# Designing a minibinder for an OsmC family protein

The target was an OsmC family protein from Actinomycetaceae.

Target sequence: MTETPTTKPEGFTVERTGERQYSAKSERGSELVIGYGLGEFSPGDLLKLAILGCNALSSEARFARVLGEDFEITGSITADYLKEEDRFTSFKVELAPDLSGLYPEDRAQLLERAARAVQHYCTISHTVEKSAATTLEIDGTQV

Starting binder sequence: SAALIRELKRLIGRFRRYLRFIAATKRKLAAAKSGAEAQRHSEHIRRLIRLARKTFREIIESRRKIAAQ

Predicted complex (target, then binder):
């Protein structure tokens, strides 16, 4: 018995590494651990981070243009969960750019432009806000 | 600590940004065409100076934490 499976990056993959623990790899070779323990990201954590990250990335050019390429921003996301349906029902993204260098009266225009950029460019927001079909194949069989 | 060093770098960056905003606002003050416009720029400069001074104090404290381990 000397067979060793050859694994290569084929886009987005997971490999089980222990009880409720999966090593995940992206198309660009980045890795993280999916799981529920310390240092691990749950599937729900990754969904939240995808939404939050997409909002931040989609608005970045608007902030950089006005605040400078070295602008500071932090962000957070919260979600509502419906236990009966075992699903998230809403997400609230908060982005906190450092606006302290702007005149107070100029801040609203920047925020409006950043919000429009998120609405226009954020693929993940669009995807979450609309239906997306999924299919599952196990051992070569679509179930 | 790497976390303390990252925080110090963040604070230094913030301080430098305030200095850039102050310089830009001083140019607008010098070009002001009315007393109301000049007052608006002066108030903004005072606010930026307060923020820069606060950030400078935070930089000093951050350096103390790094030195103290």
């Amino acid at each position: 018995m000397t067979e060793t499976p050859t694994t290569k990056p084929e886009g987005f993959t997971v490999e089980r590494t222990g009880e409720r623990q999966y090593s995940a790899k992206s198309e660009r070779g980045s890795e993280l651990v999916i799981g529920y323990g310390l240092g691990e990201f749950s599937p729900g954590d990754l969904l939240k981070l995808a939404i939050l990250g997409c909002n931040a990335l989609s608005s970045e050019a608007r902030f950089a243009r006005v605040l400078g390429e070295d602008f500071e921003i932090t962000g957070s996301i919260t979600a509502d969960y419906l236990k009966e349906e075992d699903r998230f029902t809403s997400f609230k993204v908060e982005l906190a750019p450092d606006l302290s260098g702007l005149y107070p009266e100029d801040r609203a225009q920047l925020l409006e432009r950043a919000a429009r950029a998120v609405q226009h460019y954020c693929t993940i927001s669009h995807t979450v806000e609309k239906s997306a079909a999924t299919t599952l194949e196990i051992d070569g069989t679509q179930v | 600590s790497a976390a303390l060093i990252r925080e110090l770098k963040r604070l230094i960056g913030r301080f430098r940004r305030y200095l850039r905003f102050i310089a830009a606002t001083k140019r607008k003050l010098a070009a002001a065409k009315s007393g109301a416009e000049a007052q608006r720029h002066s108030e903004h400069i005072r606010r930026l100076i307060r923020l820069a001074r606060k950030t400078f104090r935070e930089i000093i404290e951050s350096r103390r934490k790094i030195a103290a381990q």

Every structure and binding effect described here was predicted by computation rather than measured.

## Around the target's Ser100 and Tyr103

The first trial changed the binder's tyrosine 18 to histidine and histidine 41 to aspartate, a pair predicted to be damaging. On helix 1, Tyr18 had rested against the target's Ser100 and hydrogen bonded to it, while the shorter histidine only grazed it. On helix 2, Asp41 kept a hydrogen bond to the target's Tyr103 but lost the packing that a ring had offered. The binder's Arg47 also lost its bonds to the target backbone.

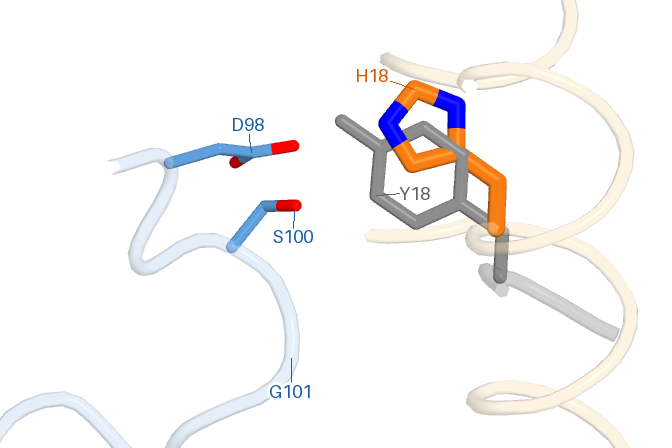
Tyrosine 18 to histidine, with the old side chain in gray, the new one in orange and the target's Asp98, Ser100 and Gly101 in blue. Throughout, dashed lines are the polar contacts of just the one model drawn; only those that persist from model to model count as bonds in the text.

Changing arginine 14 to histidine and arginine 47 to threonine made the binder less likely to bind, by the model. Position 14 traded a salt bridge with the target's Glu72 for a hydrogen bond to Asp98, and Thr47 no longer reached the target backbone at Ser100 and Leu102. The pose shifted, so the cost may have extended beyond these two positions.

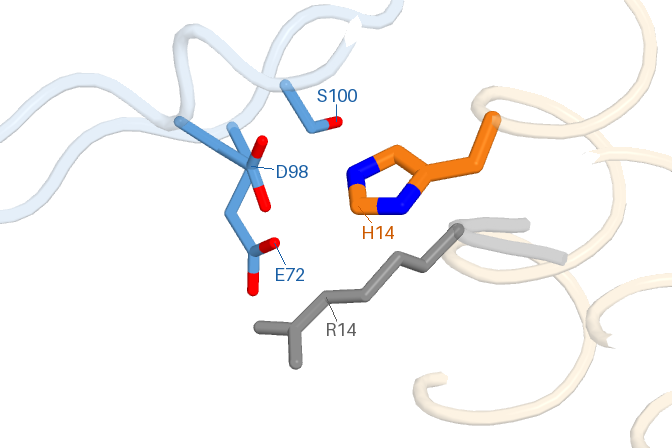
Arginine 14 to histidine, near the target's Glu72, Asp98 and Ser100.

Leucine 8 to histidine came next, with threonine 25 to serine. The pair was predicted to be advantageous and became the parent, the design on which further changes were made. Neither residue at position 8 made lasting contact with the target. Ser25, however, hydrogen bonded to the target's Tyr103, which threonine had only brushed. That bond is a plausible explanation, although the serine was never tested alone.

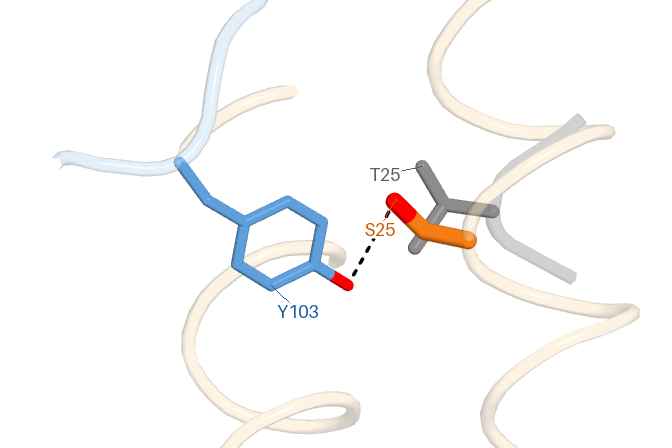
Threonine 25 to serine, beside the target's Tyr103.

## The acidic patch and the loop beside it

Arginine 10 to serine and arginine 14 to lysine were predicted to be tolerated, with no clear gain, so the parent stayed. Ser10 replaced a salt bridge to the target's Glu72 with a hydrogen bond. Lys14 gave up bridges to Glu72 and Asp98 but kept a positive charge near these acids, which may have softened the loss.

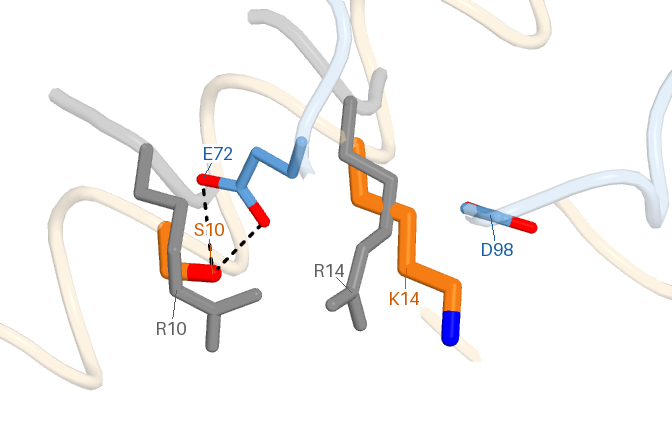
Arginine 14 to lysine and arginine 10 to serine, with the target's Glu72 and Asp98.

With arginine 40 to tyrosine and leucine 48 to phenylalanine, the binder was far less likely to bind, by the model. Tyr40 lay against the target's Tyr103 and Glu105, hydrogen bonding to the glutamate where arginine had formed a salt bridge. Phe48 added contact with Tyr103, but the binder's His44 lost its bond to the backbone of the target's Gly101. The larger ring at 48 may have crowded this loop.

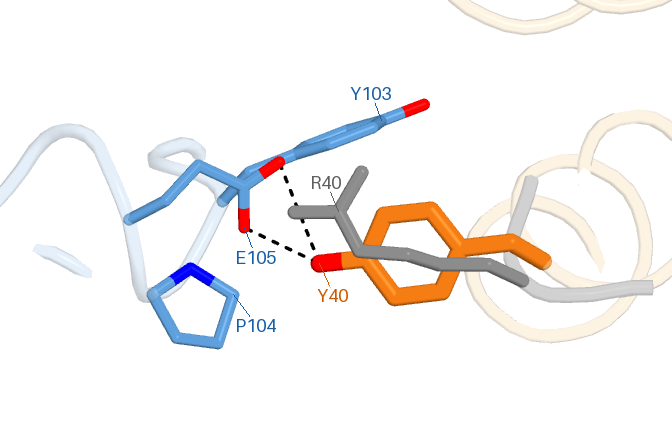
Arginine 40 to tyrosine, alongside the target's Tyr103, Pro104 and Glu105.

The model judged tyrosine 18 to phenylalanine, paired with serine 25 to aspartate, highly damaging. Phe18 touched the target's Ser100 but had no hydroxyl to bond with it, and Asp25 met the target's Tyr103 without serine's hydrogen bond. The binder's His44 again let go of the target's Gly101. Proximity, it seemed, was a poor substitute for these polar links.

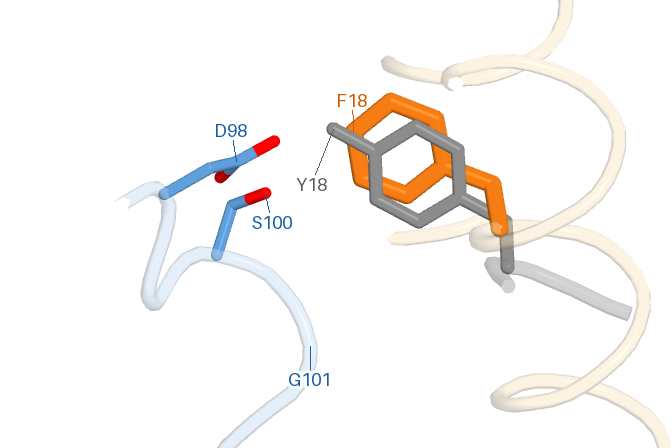
Tyrosine 18 to phenylalanine, by the target's Asp98, Ser100 and Gly101.

Tyrosine 18 to glutamine and leucine 48 to tryptophan were also predicted to be severely damaging. The binder could not be placed reliably, leaving no new contacts to read. The changes removed the tyrosine bonded to the target's Ser100 and put a very bulky ring where leucine had met Gly101. Either could have been responsible.

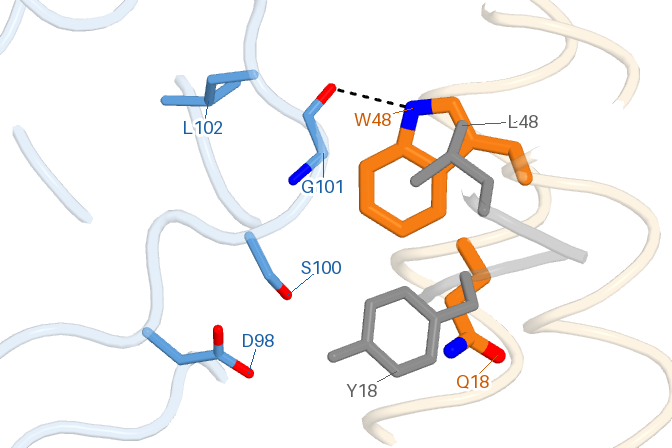
Leucine 48 to tryptophan and tyrosine 18 to glutamine, with the target's Asp98, Ser100, Gly101 and Leu102.

## The backbone at Gly101 and the edges of the site

A trial of histidine 44 to phenylalanine and leucine 51 to valine left the binder less likely to bind, by the model. Phe44 touched the target's Gly101, Leu102 and Tyr103, but its ring had no nitrogen to hydrogen bond to the Gly101 backbone. Val51 lost a faint contact with the target's Ser100, and the binder's Leu48 came away from Gly101. The broader contact at 44 apparently did not repay these losses.

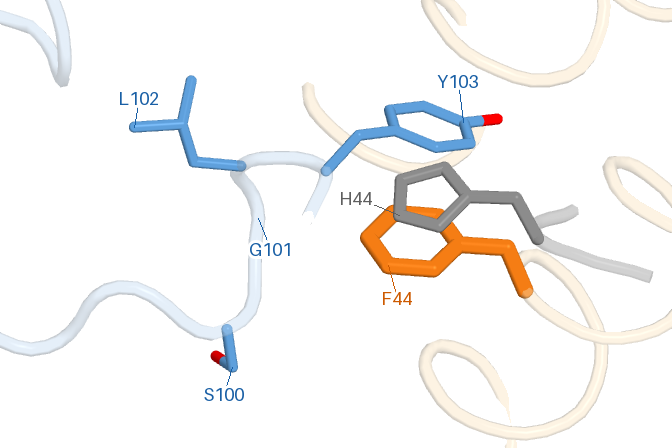
Histidine 44 to phenylalanine, against the target's Ser100, Gly101, Leu102 and Tyr103.

For arginine 47 to tyrosine with leucine 48 to phenylalanine, the prediction was heavy damage. No trustworthy pose emerged. In the parent, Arg47 had bonded to the backbone of the target's Ser100 and Leu48 had covered Gly101. Two adjacent aromatic rings may have been too bulky there.

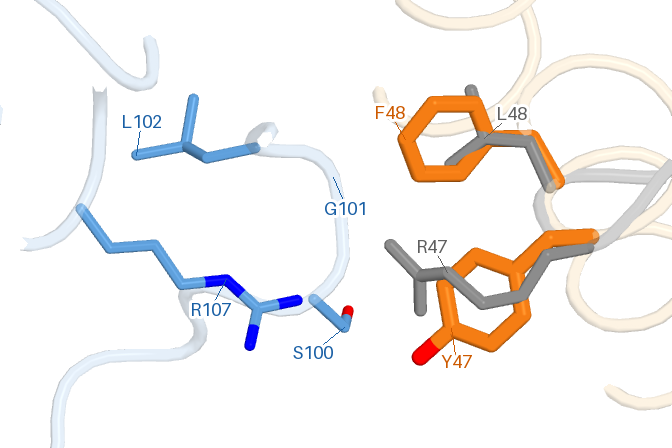
Arginine 47 to tyrosine and leucine 48 to phenylalanine, laid onto the parent's pose by the target's Ser100, Gly101, Leu102 and Arg107.

Arginine 10 to threonine and lysine 28 to isoleucine, both on helix 1, were predicted to be damaging. Thr10 lost the salt bridge to the target's Glu72 without gaining the hydrogen bond that serine had made. Ile28 only skimmed the target's Tyr103, where lysine's longer chain had rested. Both replacements probably lacked reach.

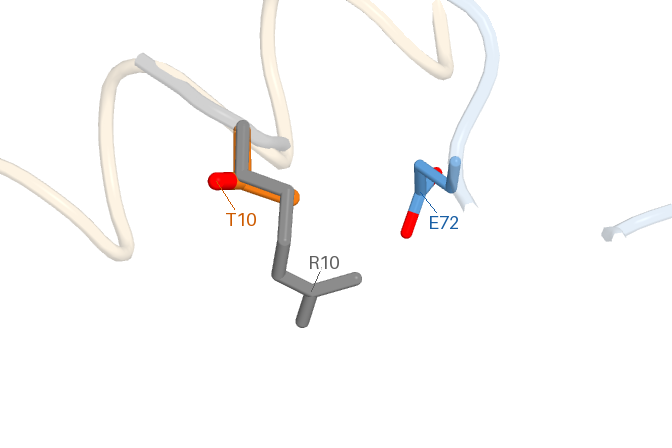
Arginine 10 to threonine, near the target's Glu72.

After histidine 44 to leucine and arginine 47 to asparagine, binding was much less likely, by the model. The complex was too uncertain to interpret. Both original residues had hydrogen bonded to the target backbone, at Gly101 and Ser100 respectively, and leucine's side chain cannot form such a bond.

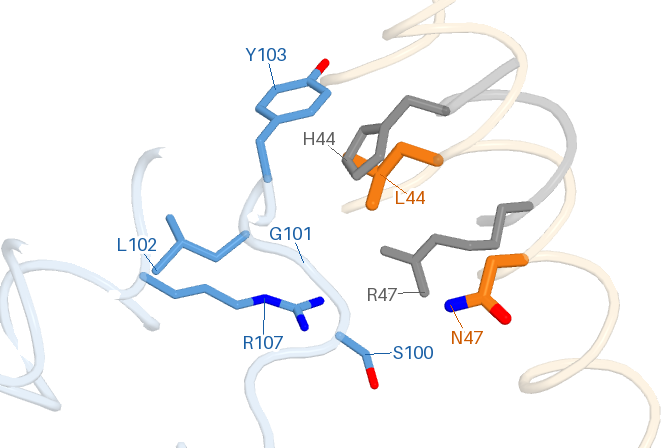
Histidine 44 to leucine and arginine 47 to asparagine, with the target's Ser100 to Tyr103 and Arg107.

## The rings around Tyr103 and Leu102

Combining arginine 10 to lysine with arginine 40 to tyrosine was predicted to be advantageous, and this design became the parent. Lys10 stayed against the target's Glu72, though without a salt bridge. Tyr40 again touched the target's Tyr103 and Glu105 and hydrogen bonded to the latter, offering both a broad ring and a polar tip. This suggested that Phe48 had been the trouble in the earlier Tyr40 trial.

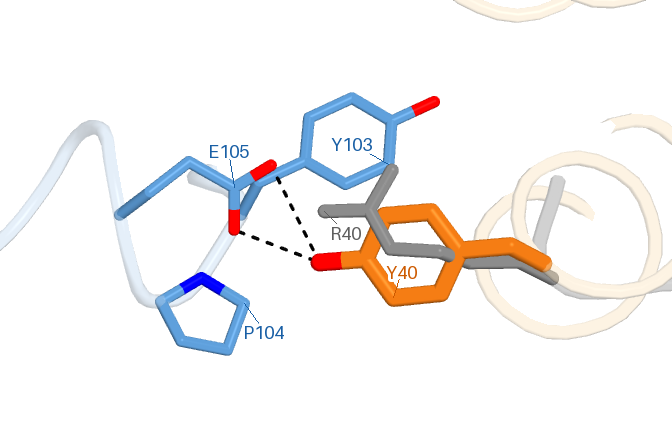
Arginine 40 to tyrosine, with the target's Tyr103, Pro104 and Glu105.

Histidine 41 to phenylalanine, together with leucine 48 to alanine, made binding far less likely, by the model. There was no dependable pose to inspect. Phenylalanine could not have reproduced histidine's hydrogen bond to the target's Tyr103, and alanine may have been too small to cover Gly101.

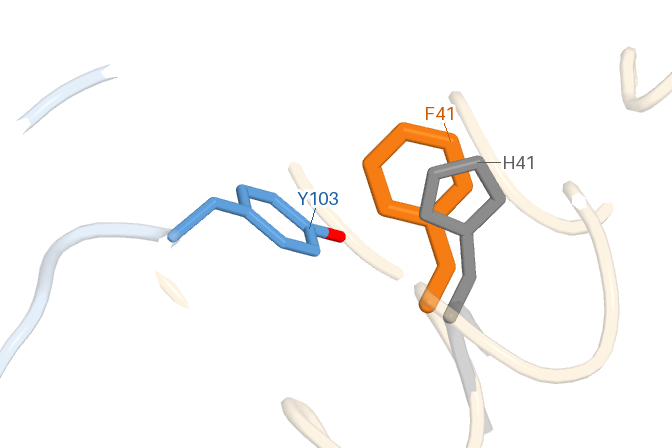
Histidine 41 to phenylalanine, laid onto the parent's pose beside the target's Tyr103.

Changing tyrosine 18 to threonine and phenylalanine 21 to valine was predicted to be very damaging. Thr18 no longer engaged the target's Ser100. Phe21, also on helix 1, had spanned the target's Leu67, Gly101 and Leu102, whereas valine reached only Gly101. Shrinking both rings probably hollowed out the interface, and the binder's His44 and Leu48 lost contacts too.

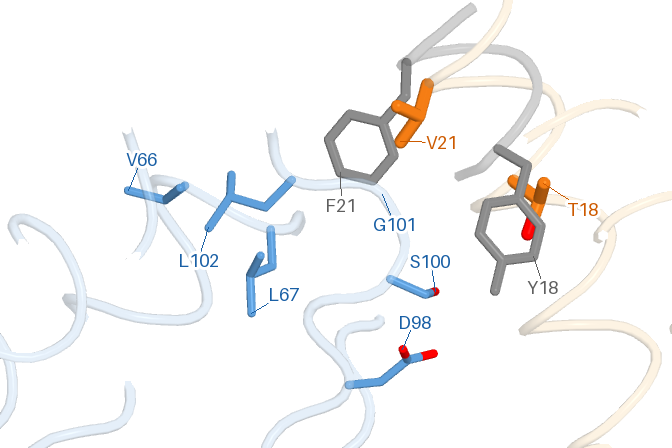
Phenylalanine 21 to valine and tyrosine 18 to threonine, among the target's Val66, Leu67, Asp98, Ser100, Gly101 and Leu102.

Phenylalanine 21 to tyrosine and tyrosine 40 to phenylalanine added one hydroxyl and removed another, and the binder was much less likely to bind, by the model. Tyr21 gained a hydrogen bond to the backbone of the target's Leu67 but stopped packing against both Leu67 and Leu102. Phe40 kept its packing and lost the bond to the target's Glu105. A hydroxyl may suit the acidic site better than the greasy one, though the two effects could not be separated.

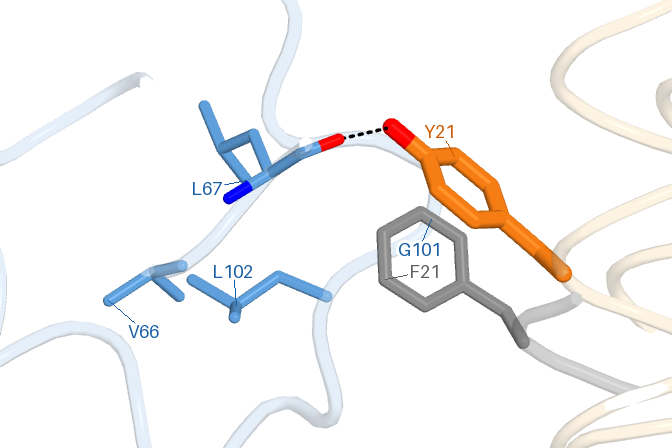
Phenylalanine 21 to tyrosine, near the target's Val66, Leu67, Gly101 and Leu102.

## The target's charged residues

Lysine 10 to tyrosine with leucine 48 to asparagine was predicted to be tolerated, and the parent was retained. Tyr10 lay against the target's Glu72, as lysine had. Asn48, close to leucine in size, kept the contact with the target's Gly101 and added a hydrogen bond to its backbone. Size may therefore matter more than hydrophobicity at position 48.

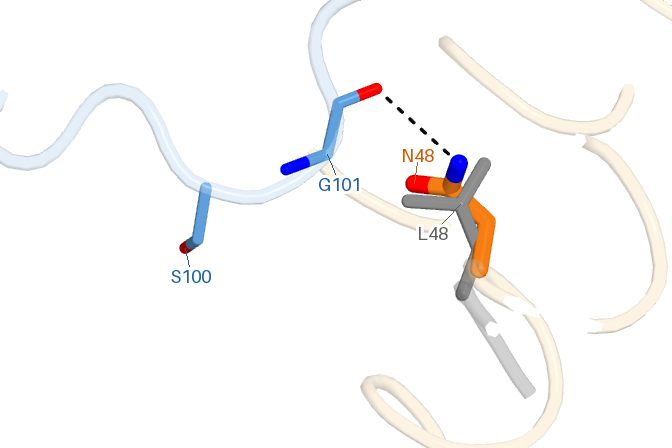
Leucine 48 to asparagine, beside the target's Ser100 and Gly101.

The pairing of arginine 14 to tyrosine and tyrosine 40 to glutamate was predicted to be strongly damaging. Tyr14 touched the target's Glu72 and Asp98 but could not form a salt bridge. Glu40 put a negative charge next to the target's Glu105, where tyrosine had made a hydrogen bond. Both changes appeared to match these acidic surfaces poorly.

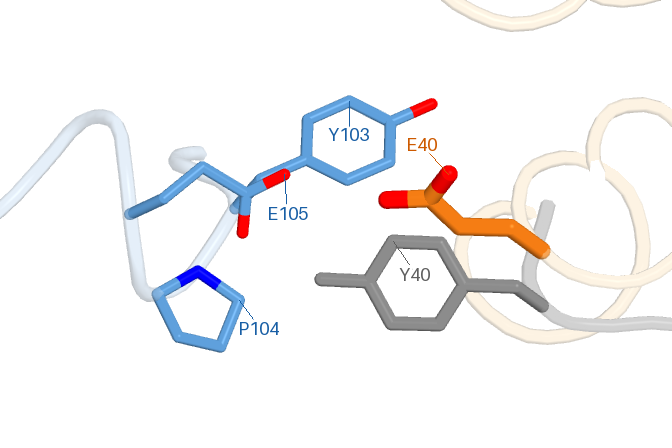
Tyrosine 40 to glutamate, near the target's Tyr103, Pro104 and Glu105.

When arginine 14 to glutamine accompanied histidine 41 to glutamine, the model found binding far less likely. Gln41 preserved both the packing and the hydrogen bond with the target's Tyr103. Gln14 lost the salt bridge to the target's Glu72 and made only a glancing contact with Asp98. The missing charge was the more visible suspect, though the binder's His44 also slipped off the target's Leu102.

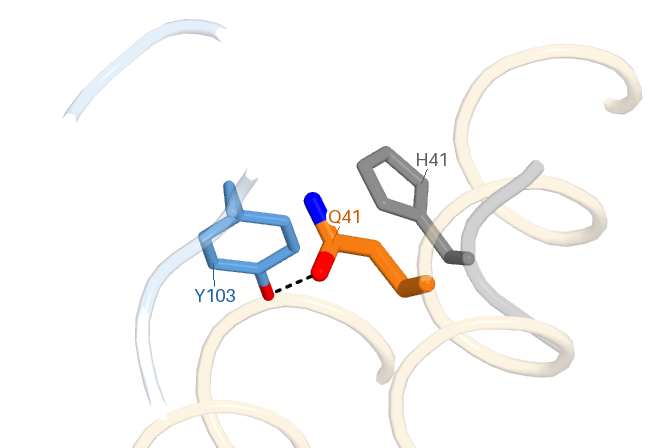
Histidine 41 to glutamine, next to the target's Tyr103.

Lysine 10 to tyrosine returned alongside arginine 47 to glutamate. This design was more likely to bind, by the model, and replaced the parent. Tyr10 again rested against the target's Glu72. Glu47 made no persistent contact, giving up the bond to the target's Ser100 backbone, but it removed a positive charge from beside the target's Arg107. The binder's Arg17 took over the Ser100 bond, and its Arg14 gained a bridge to the target's Asp98. Relieved repulsion may have helped, but cannot be the whole story, since designs with neutral residues at 47 had fared poorly alongside other changes.

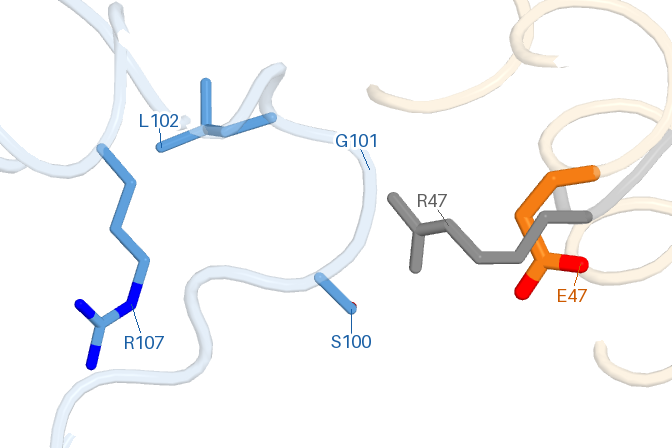
Arginine 47 to glutamate, with the target's Ser100, Gly101, Leu102 and Arg107.

## What the target asks of a binder

That last design was the best overall. It carried His8, Tyr10, Ser25, Tyr40 and Glu47, had a confidently predicted interface and was far more likely to bind than the starting design, by the model.

Final binder sequence: SAALIREHKYLIGRFRRYLRFIAASKRKLAAAKSGAEAQYHSEHIRELIRLARKTFREIIESRRKIAAQ

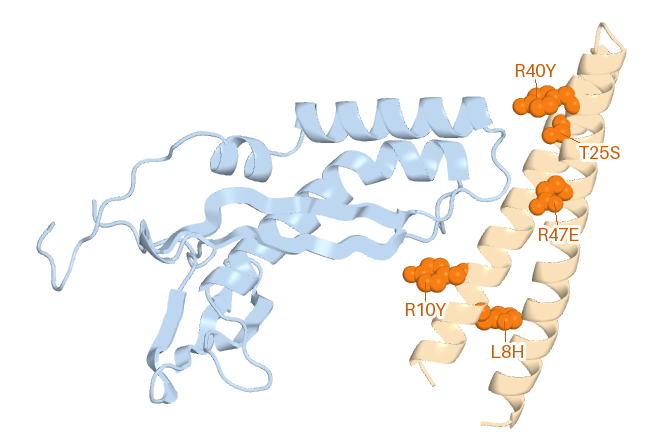
The final complex, with the target in pale blue, the binder in pale orange and side chains that differ from the start as orange spheres.

The predictions favored a close fit around the target's loop from Ser100 to Tyr103. On the binder, that meant Tyr18 bonding to Ser100, a nonpolar Phe21 against Gly101 and Leu102, and His44 bonding to the Gly101 backbone. The target's Tyr103 was best served by hydrogen bonds from Ser25 and His41, with packing from Lys28 and Tyr40, whose hydroxyl also reached the target's Glu105.

They also favored positive charge at binder position 14, facing the target's Glu72 and Asp98, with Arg17 bridging to Asp98 as well. Position 10 accepted several side chains, position 48 suited a medium-sized leucine or asparagine, and glutamate fitted at 47, near the target's Arg107.

Because changes came in pairs, individual blame remains an inference. Still, the predictions argued against aromatic rings or alanine at binder position 48, an acid at 40, a neutral residue at 14, replacing Tyr18 or Phe21, and purely nonpolar side chains at 41 or 44.